The binder covered a largely helical surface of a Lactobacillus transposase, where exposed hydrophobic side chains lay among polar and charged ones. It was a 67-residue minibinder that met this surface with its first and third helices. All structures and binding outcomes here came from computation, not experiment.

Target sequence: MPTRLKKDIINYFKRFPITVRNKVKTVTMDLNYYYDIMAKELFPNAQVILDRFHIVQMLNRSFNSCRIQEMKKHKKGSWEYNLLKYYWKLYLKPFDDLEKVKPCYQSRLKDTLTQEQIVADGLSLNNELENTYNLMQDISKALKDRDTKKLRSLI

Starting binder sequence: NKAKEEYLEVLDEFLEIAKEQGLTENDPFYKRIMELRAEFAKSKSVTEQIKIVIAGLLEMEEFLLSQ

Binder helix 1 lay along target M58, R61 and S62 and extended toward Y33, Y34 and I37. Helix 3 covered a hydrophobic patch that included target I55, L59, L135, I139, L151 and I155. Each round edited the best design so far, called the template.

Round 1 changed E to D at position 9, a helix 1 residue with no lasting hold on the target. The edited binder was predicted to hold the target about as tightly, and the template was kept. D9 also stayed clear of the target, which probably explained why the shorter acid mattered little.

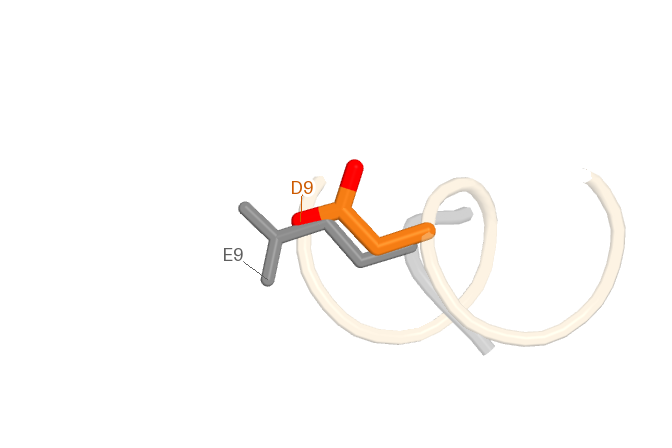
E to D at position 9, with no target residue near enough to draw; close-ups show the old side chain in gray, the new one in orange and target residues in blue. Dashes in these pictures mark polar contacts in a single prediction; the discussion ignores those that don't recur across predictions.

Round 2 changed L to F at position 57 in helix 3, where the leucine rested against target I55. The computed verdict was improved binding, and this design became the template. F57 kept I55 and also reached target M58. The larger ring probably filled this hydrophobic space more completely.

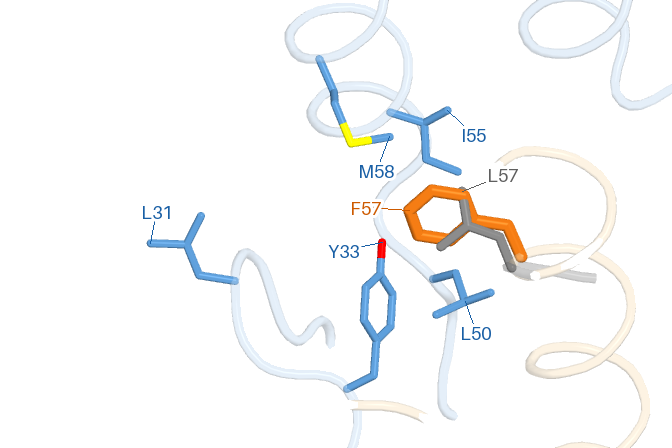
L to F at position 57, with target L31, Y33, L50, I55 and M58.

Round 3 combined E to D at position 6, F to M at 14, I to W at 54 and L to F at 64. E6 had lain against target M58 and formed a salt bridge with R61. F14 had touched target Y33, I54 had met I139 and I155, and L64 had met D36. Predicted affinity fell far below that of the template, and the edits were dropped. The binder could not be placed reliably, so no new contacts could be read. Crowding by tryptophan or the shorter reach of aspartate were plausible causes, but no edit was isolated.

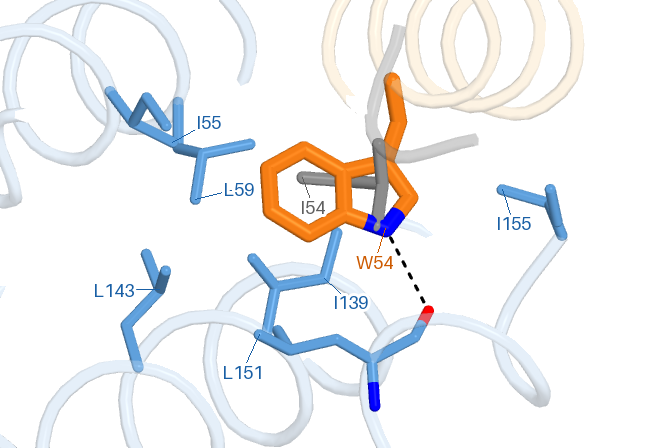
I to W at position 54, with target I55, L59, I139, L143, L151 and I155.

Round 4 made four helix 3 edits: V to I at position 46, I to L at 54, E to K at 62 and L to A at 65. V46 had touched target C66 and hydrogen-bonded through backbone to E128, and I54 had met I139 and I155. E62 had paired with target R152, while L65 had no regular partner. Modelled binding decreased, and the template stood. I46 and L54 kept the old contacts, L54 added target L151, and neither K62 nor A65 engaged the target. Lysine near R152 may have been repelled, although any of the edits could have contributed.

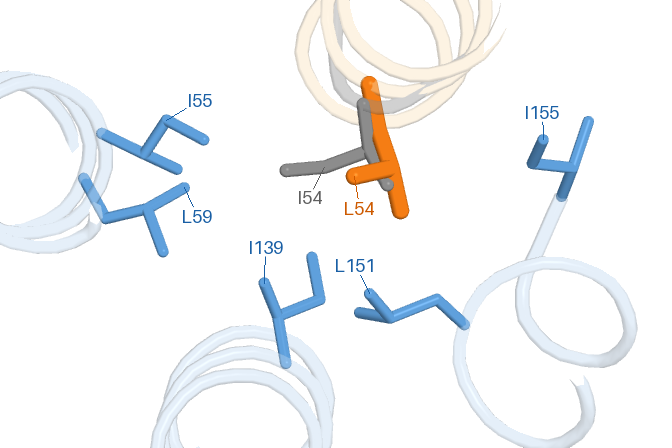
I to L at position 54, with target I55, L59, I139, L151 and I155.

Round 5 changed E to Q at position 62, the salt-bridge partner of target R152. The target was expected to be held about equally tightly, so the edit was not adopted. Q62 hydrogen-bonded to R152, suggesting that a negative charge was not required here.

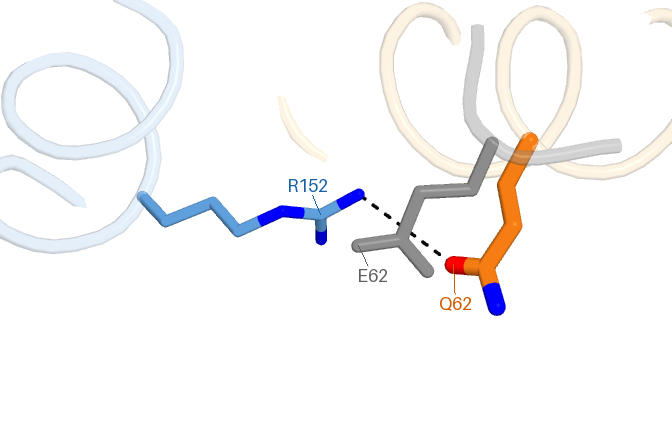
E to Q at position 62, with target R152.

Round 6 changed L to E at position 58 in helix 3, where the leucine lay against target L151 and R152. Binding was predicted to worsen, and leucine was retained. E58 still touched L151 and formed a salt bridge with target R52, but no longer lay against R152. The ion pair apparently did not repay the cost of putting a carboxylate on a hydrophobic patch.

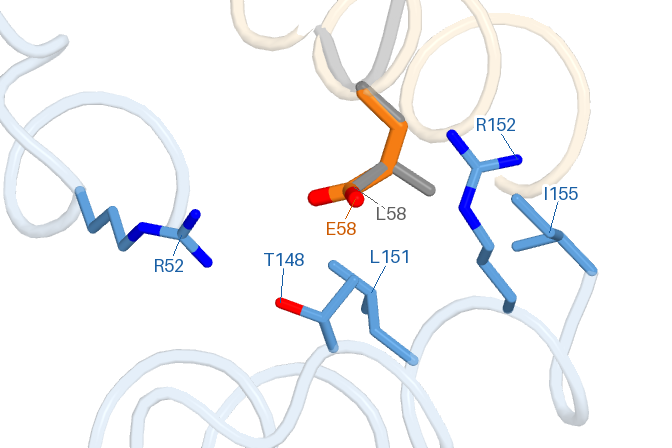
L to E at position 58, with target R52, T148, L151, R152 and I155.

Round 7 changed T to V at position 47, a helix 3 residue nestled against target N131, T132 and L135. Computed affinity stayed at the level of the template, which was kept. V47 met the same residues. Valine has nearly the shape of threonine, so the hydroxyl appeared dispensable.

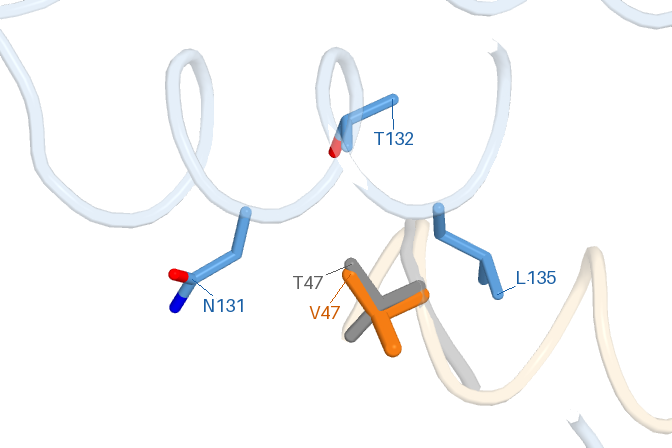
T to V at position 47, with target N131, T132 and L135.

Round 8 changed L to Q at position 58, again replacing the leucine beside target L151 and R152. The predicted change in binding was a decrease, and the edit was discarded. Q58 touched only L151. Because a neutral amide and an acid both fared worse, this site probably needed a nonpolar side chain.

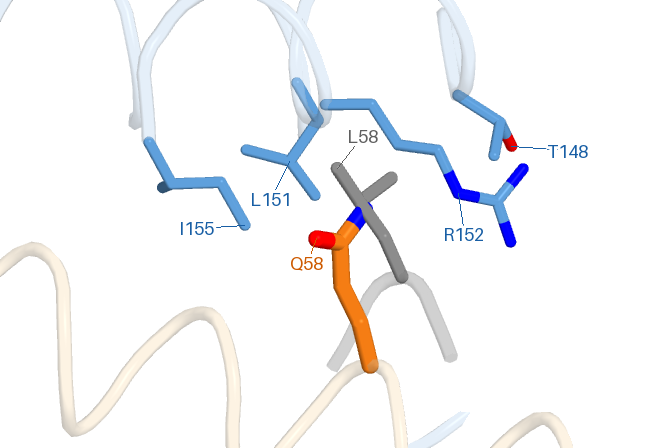
L to Q at position 58, with target T148, L151, R152 and I155.

Round 9 combined E to K at position 6, E to D at 16, E to H at 20 and F to G at 63. E6 had engaged target M58 and R61, E20 had grazed Y34, and E16 and F63 had no persistent partners. This binder was predicted to hold the target far more weakly and was set aside. K6 only brushed R61, and the other new residues stayed off the target. Binder A3 lost target S62 and F57 lost M58, although some contacts formed elsewhere. Reversing the charge beside R61 was a likely cause, but glycine could also have destabilized helix 3.

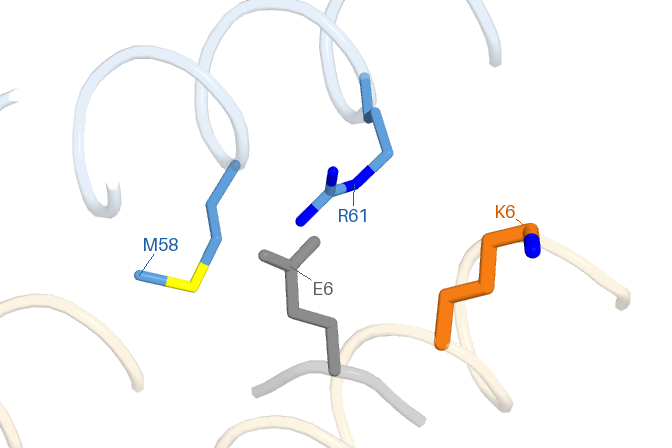
E to K at position 6, with target M58 and R61.

Round 10 changed E to F at position 62, replacing the acid paired with target R152. Modelled binding held steady, and the template was unchanged. F62 found no lasting partner, while binder M60 gained contact with target Y33. As with glutamine, the result suggested that this salt bridge contributed little.

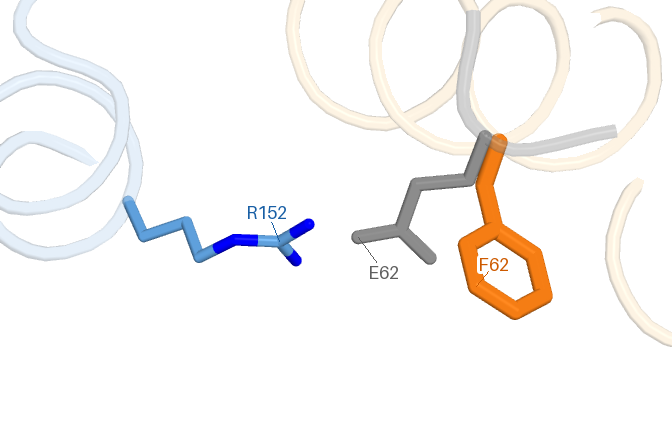
E to F at position 62, with target R152.

Round 11 combined E to R at position 20, T to S at 47, E to D at 59 and F to L at 63. E20 had skimmed target Y34, T47 had met N131, T132 and L135, E59 had brushed R152, and F63 had no regular contact. Predicted affinity was retained, and the edits were not carried forward. R20 touched target I37 but approached the like charge of target K6. S47 traded the threonine's packing for hydrogen bonds to target E128, D59 paired with R152, and L63 stayed clear. Gains and losses may have cancelled, or each may have been small.

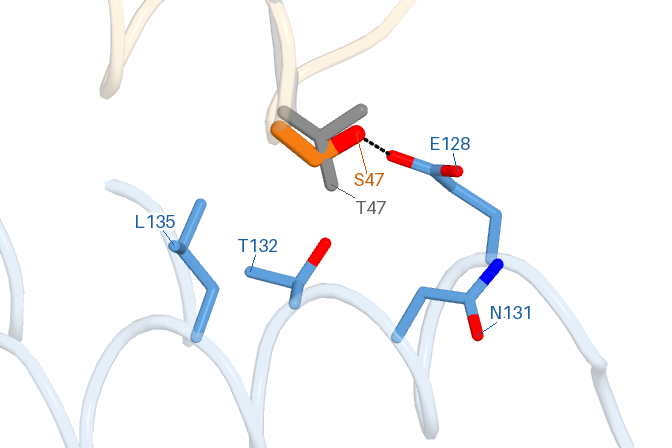
T to S at position 47, with target E128, N131, T132 and L135.

Round 12 changed I to W at position 50 in helix 3, where the isoleucine sat against target L59 and L135. No clear change in binding was computed, and the template stood. W50 additionally reached target S62, T132, M136 and I139. However, binder A3 lost target S62, V46 lost its bond to E128, and T47 lost N131. The bulky ring seemed to fit at its neighbours' expense.

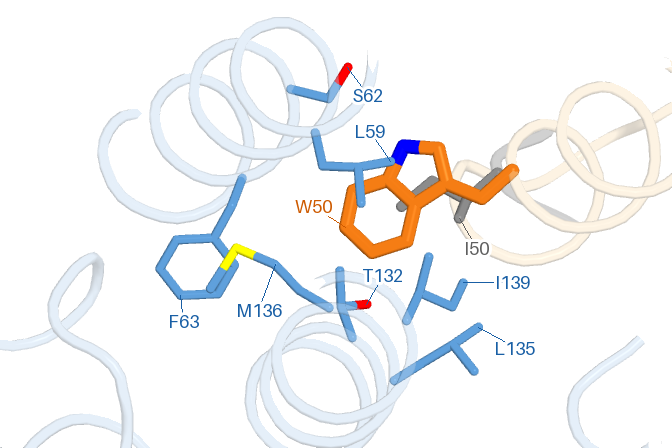
I to W at position 50, with target L59, S62, F63, T132, L135, M136 and I139.

Round 13 changed Y to F at position 7 in helix 1, where the tyrosine lay against target M58 and S62 and hydrogen-bonded to S62. The target was predicted to be held more tightly, and this design became the template. F7 kept both packing partners without the hydrogen bond. Burying a hydroxyl means stripping water from it, and the bond to S62 may not have covered that cost.

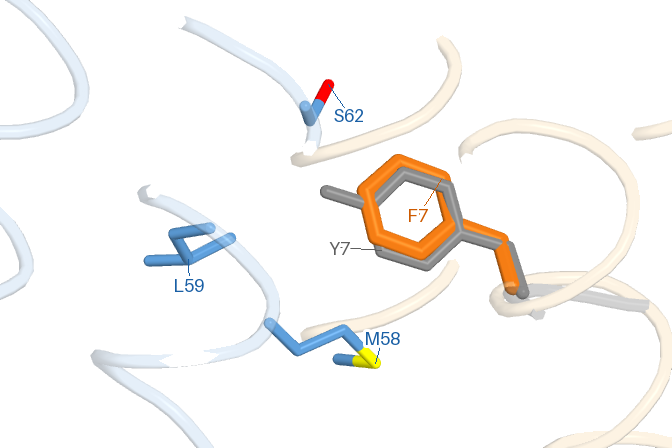
Y to F at position 7, with target M58, L59 and S62.

Round 14 changed V to L at position 53, a helix 3 residue in marginal contact with target M58. The computed verdict was steady binding, so valine stayed. L53 settled against M58 while binder F57 lost it, suggesting that one contact had simply replaced another.

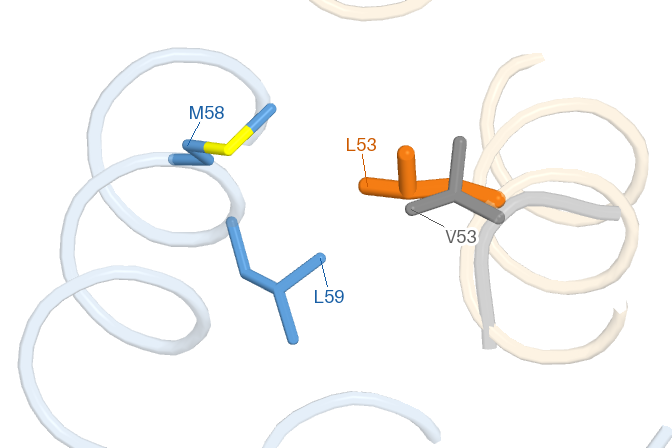
V to L at position 53, with target M58 and L59.

Round 15 changed E to Y at position 6, the residue that lay against target M58 and paired with R61. Predicted affinity dropped far below that of the template, and glutamate was kept. Y6 still touched M58 and hydrogen-bonded to R61, but the salt bridge was gone. Along helix 1, A3 lost target S62, F14 lost Y33 and Q21 lost I37. Glutamate's charge and reach probably helped seat the whole helix, consistent with the designs carrying aspartate or lysine here.

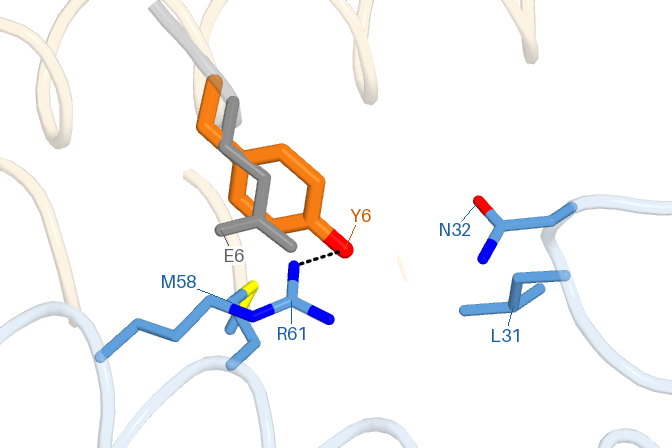
E to Y at position 6, with target L31, N32, M58 and R61.

Round 16 combined T to V at position 47, I to M at 50, K to R at 51 and L to E at 65. T47 had met target N131, T132 and L135, and I50 had met L59 and L135. K51 had lain along target L135 and I155, and L65 had grazed Q47. Modelled binding showed no clear change, and the template was kept. V47 and E65 matched the old contacts, and M50 added target T132. R51 kept I155, lost L135 and hydrogen-bonded to the backbone of target L154. The largely conservative replacements probably preserved the overall fit.

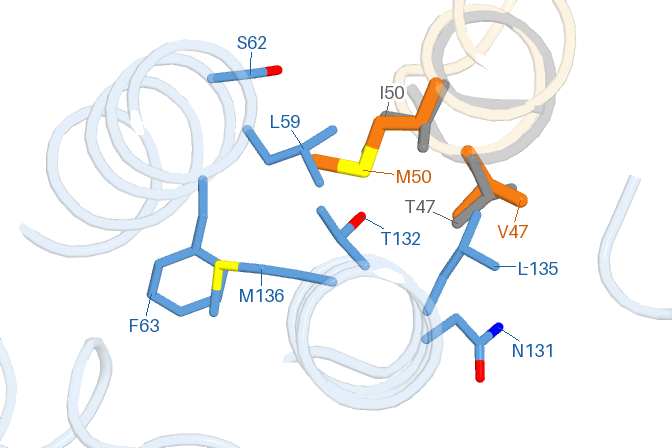
I to M at position 50 and T to V at 47, with target L59, S62, F63, N131, T132, L135 and M136.

Round 17 combined A to P at position 3, V to T at 10, Q to Y at 21 and I to M at 50. A3 had touched target S62, V10 had brushed M58, Q21 had met I37, and I50 had met L59 and L135. The target was expected to be held more tightly, and this design became the template. P3 spread across target R61, S62 and S65, and T10 rested on M58. Y21 lay against target D36 and hydrogen-bonded to it, while M50 added T132. Binder F14 and I17 lost target Y33, and F14 gained L31. Closer contact at both ends of helix 1 may have helped, but no edit could be credited alone, and M50 had already appeared in a neutral combination.

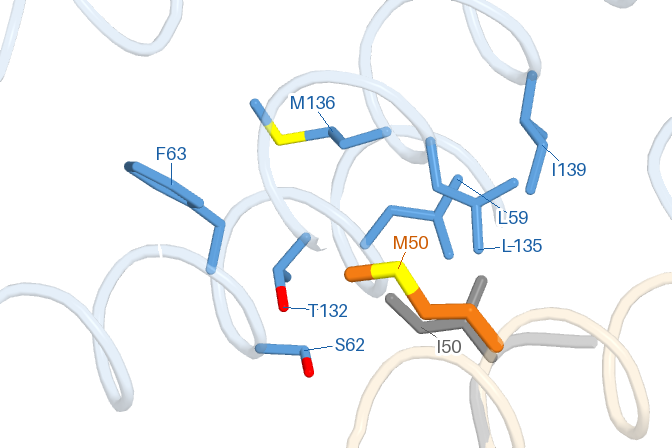
I to M at position 50, with target L59, S62, F63, T132, L135, M136 and I139.

The round 17 design was the best overall, with a confidently modelled interface and far better predicted binding than the start. It carried P3, F7, T10, Y21, M50 and F57.

Final binder sequence: NKPKEEFLETLDEFLEIAKEYGLTENDPFYKRIMELRAEFAKSKSVTEQMKIVIAGFLEMEEFLLSQ

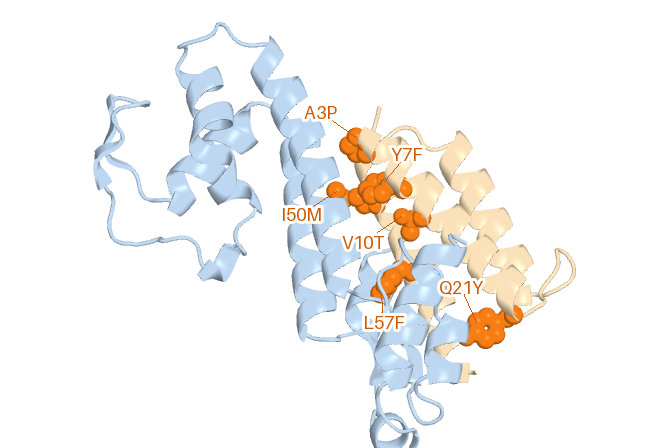
The final complex, with the target in pale blue, the binder in pale orange and side chains that differ from the start as orange spheres.

Overall, the predictions favored a hydrophobic binder face with one well-placed acid, E6, paired with target R61. They preferred phenylalanine at position 7, against target M58, L59 and S62, and at 57, against L50, R52, I55 and L143. Leucine suited position 58, beside target L151 and R152. M50 and I54 covered target L59, L135, I139 and I155, although the evidence for these particular side chains came only from combined edits, as it did for P3, T10 and Y21. Positions 9, 47, 53 and 62 tolerated the single edits tried. The predictions argued against replacing E6, making position 58 polar or restoring the hydroxyl at position 7, and extra bulk at 50 or 53 brought no net gain.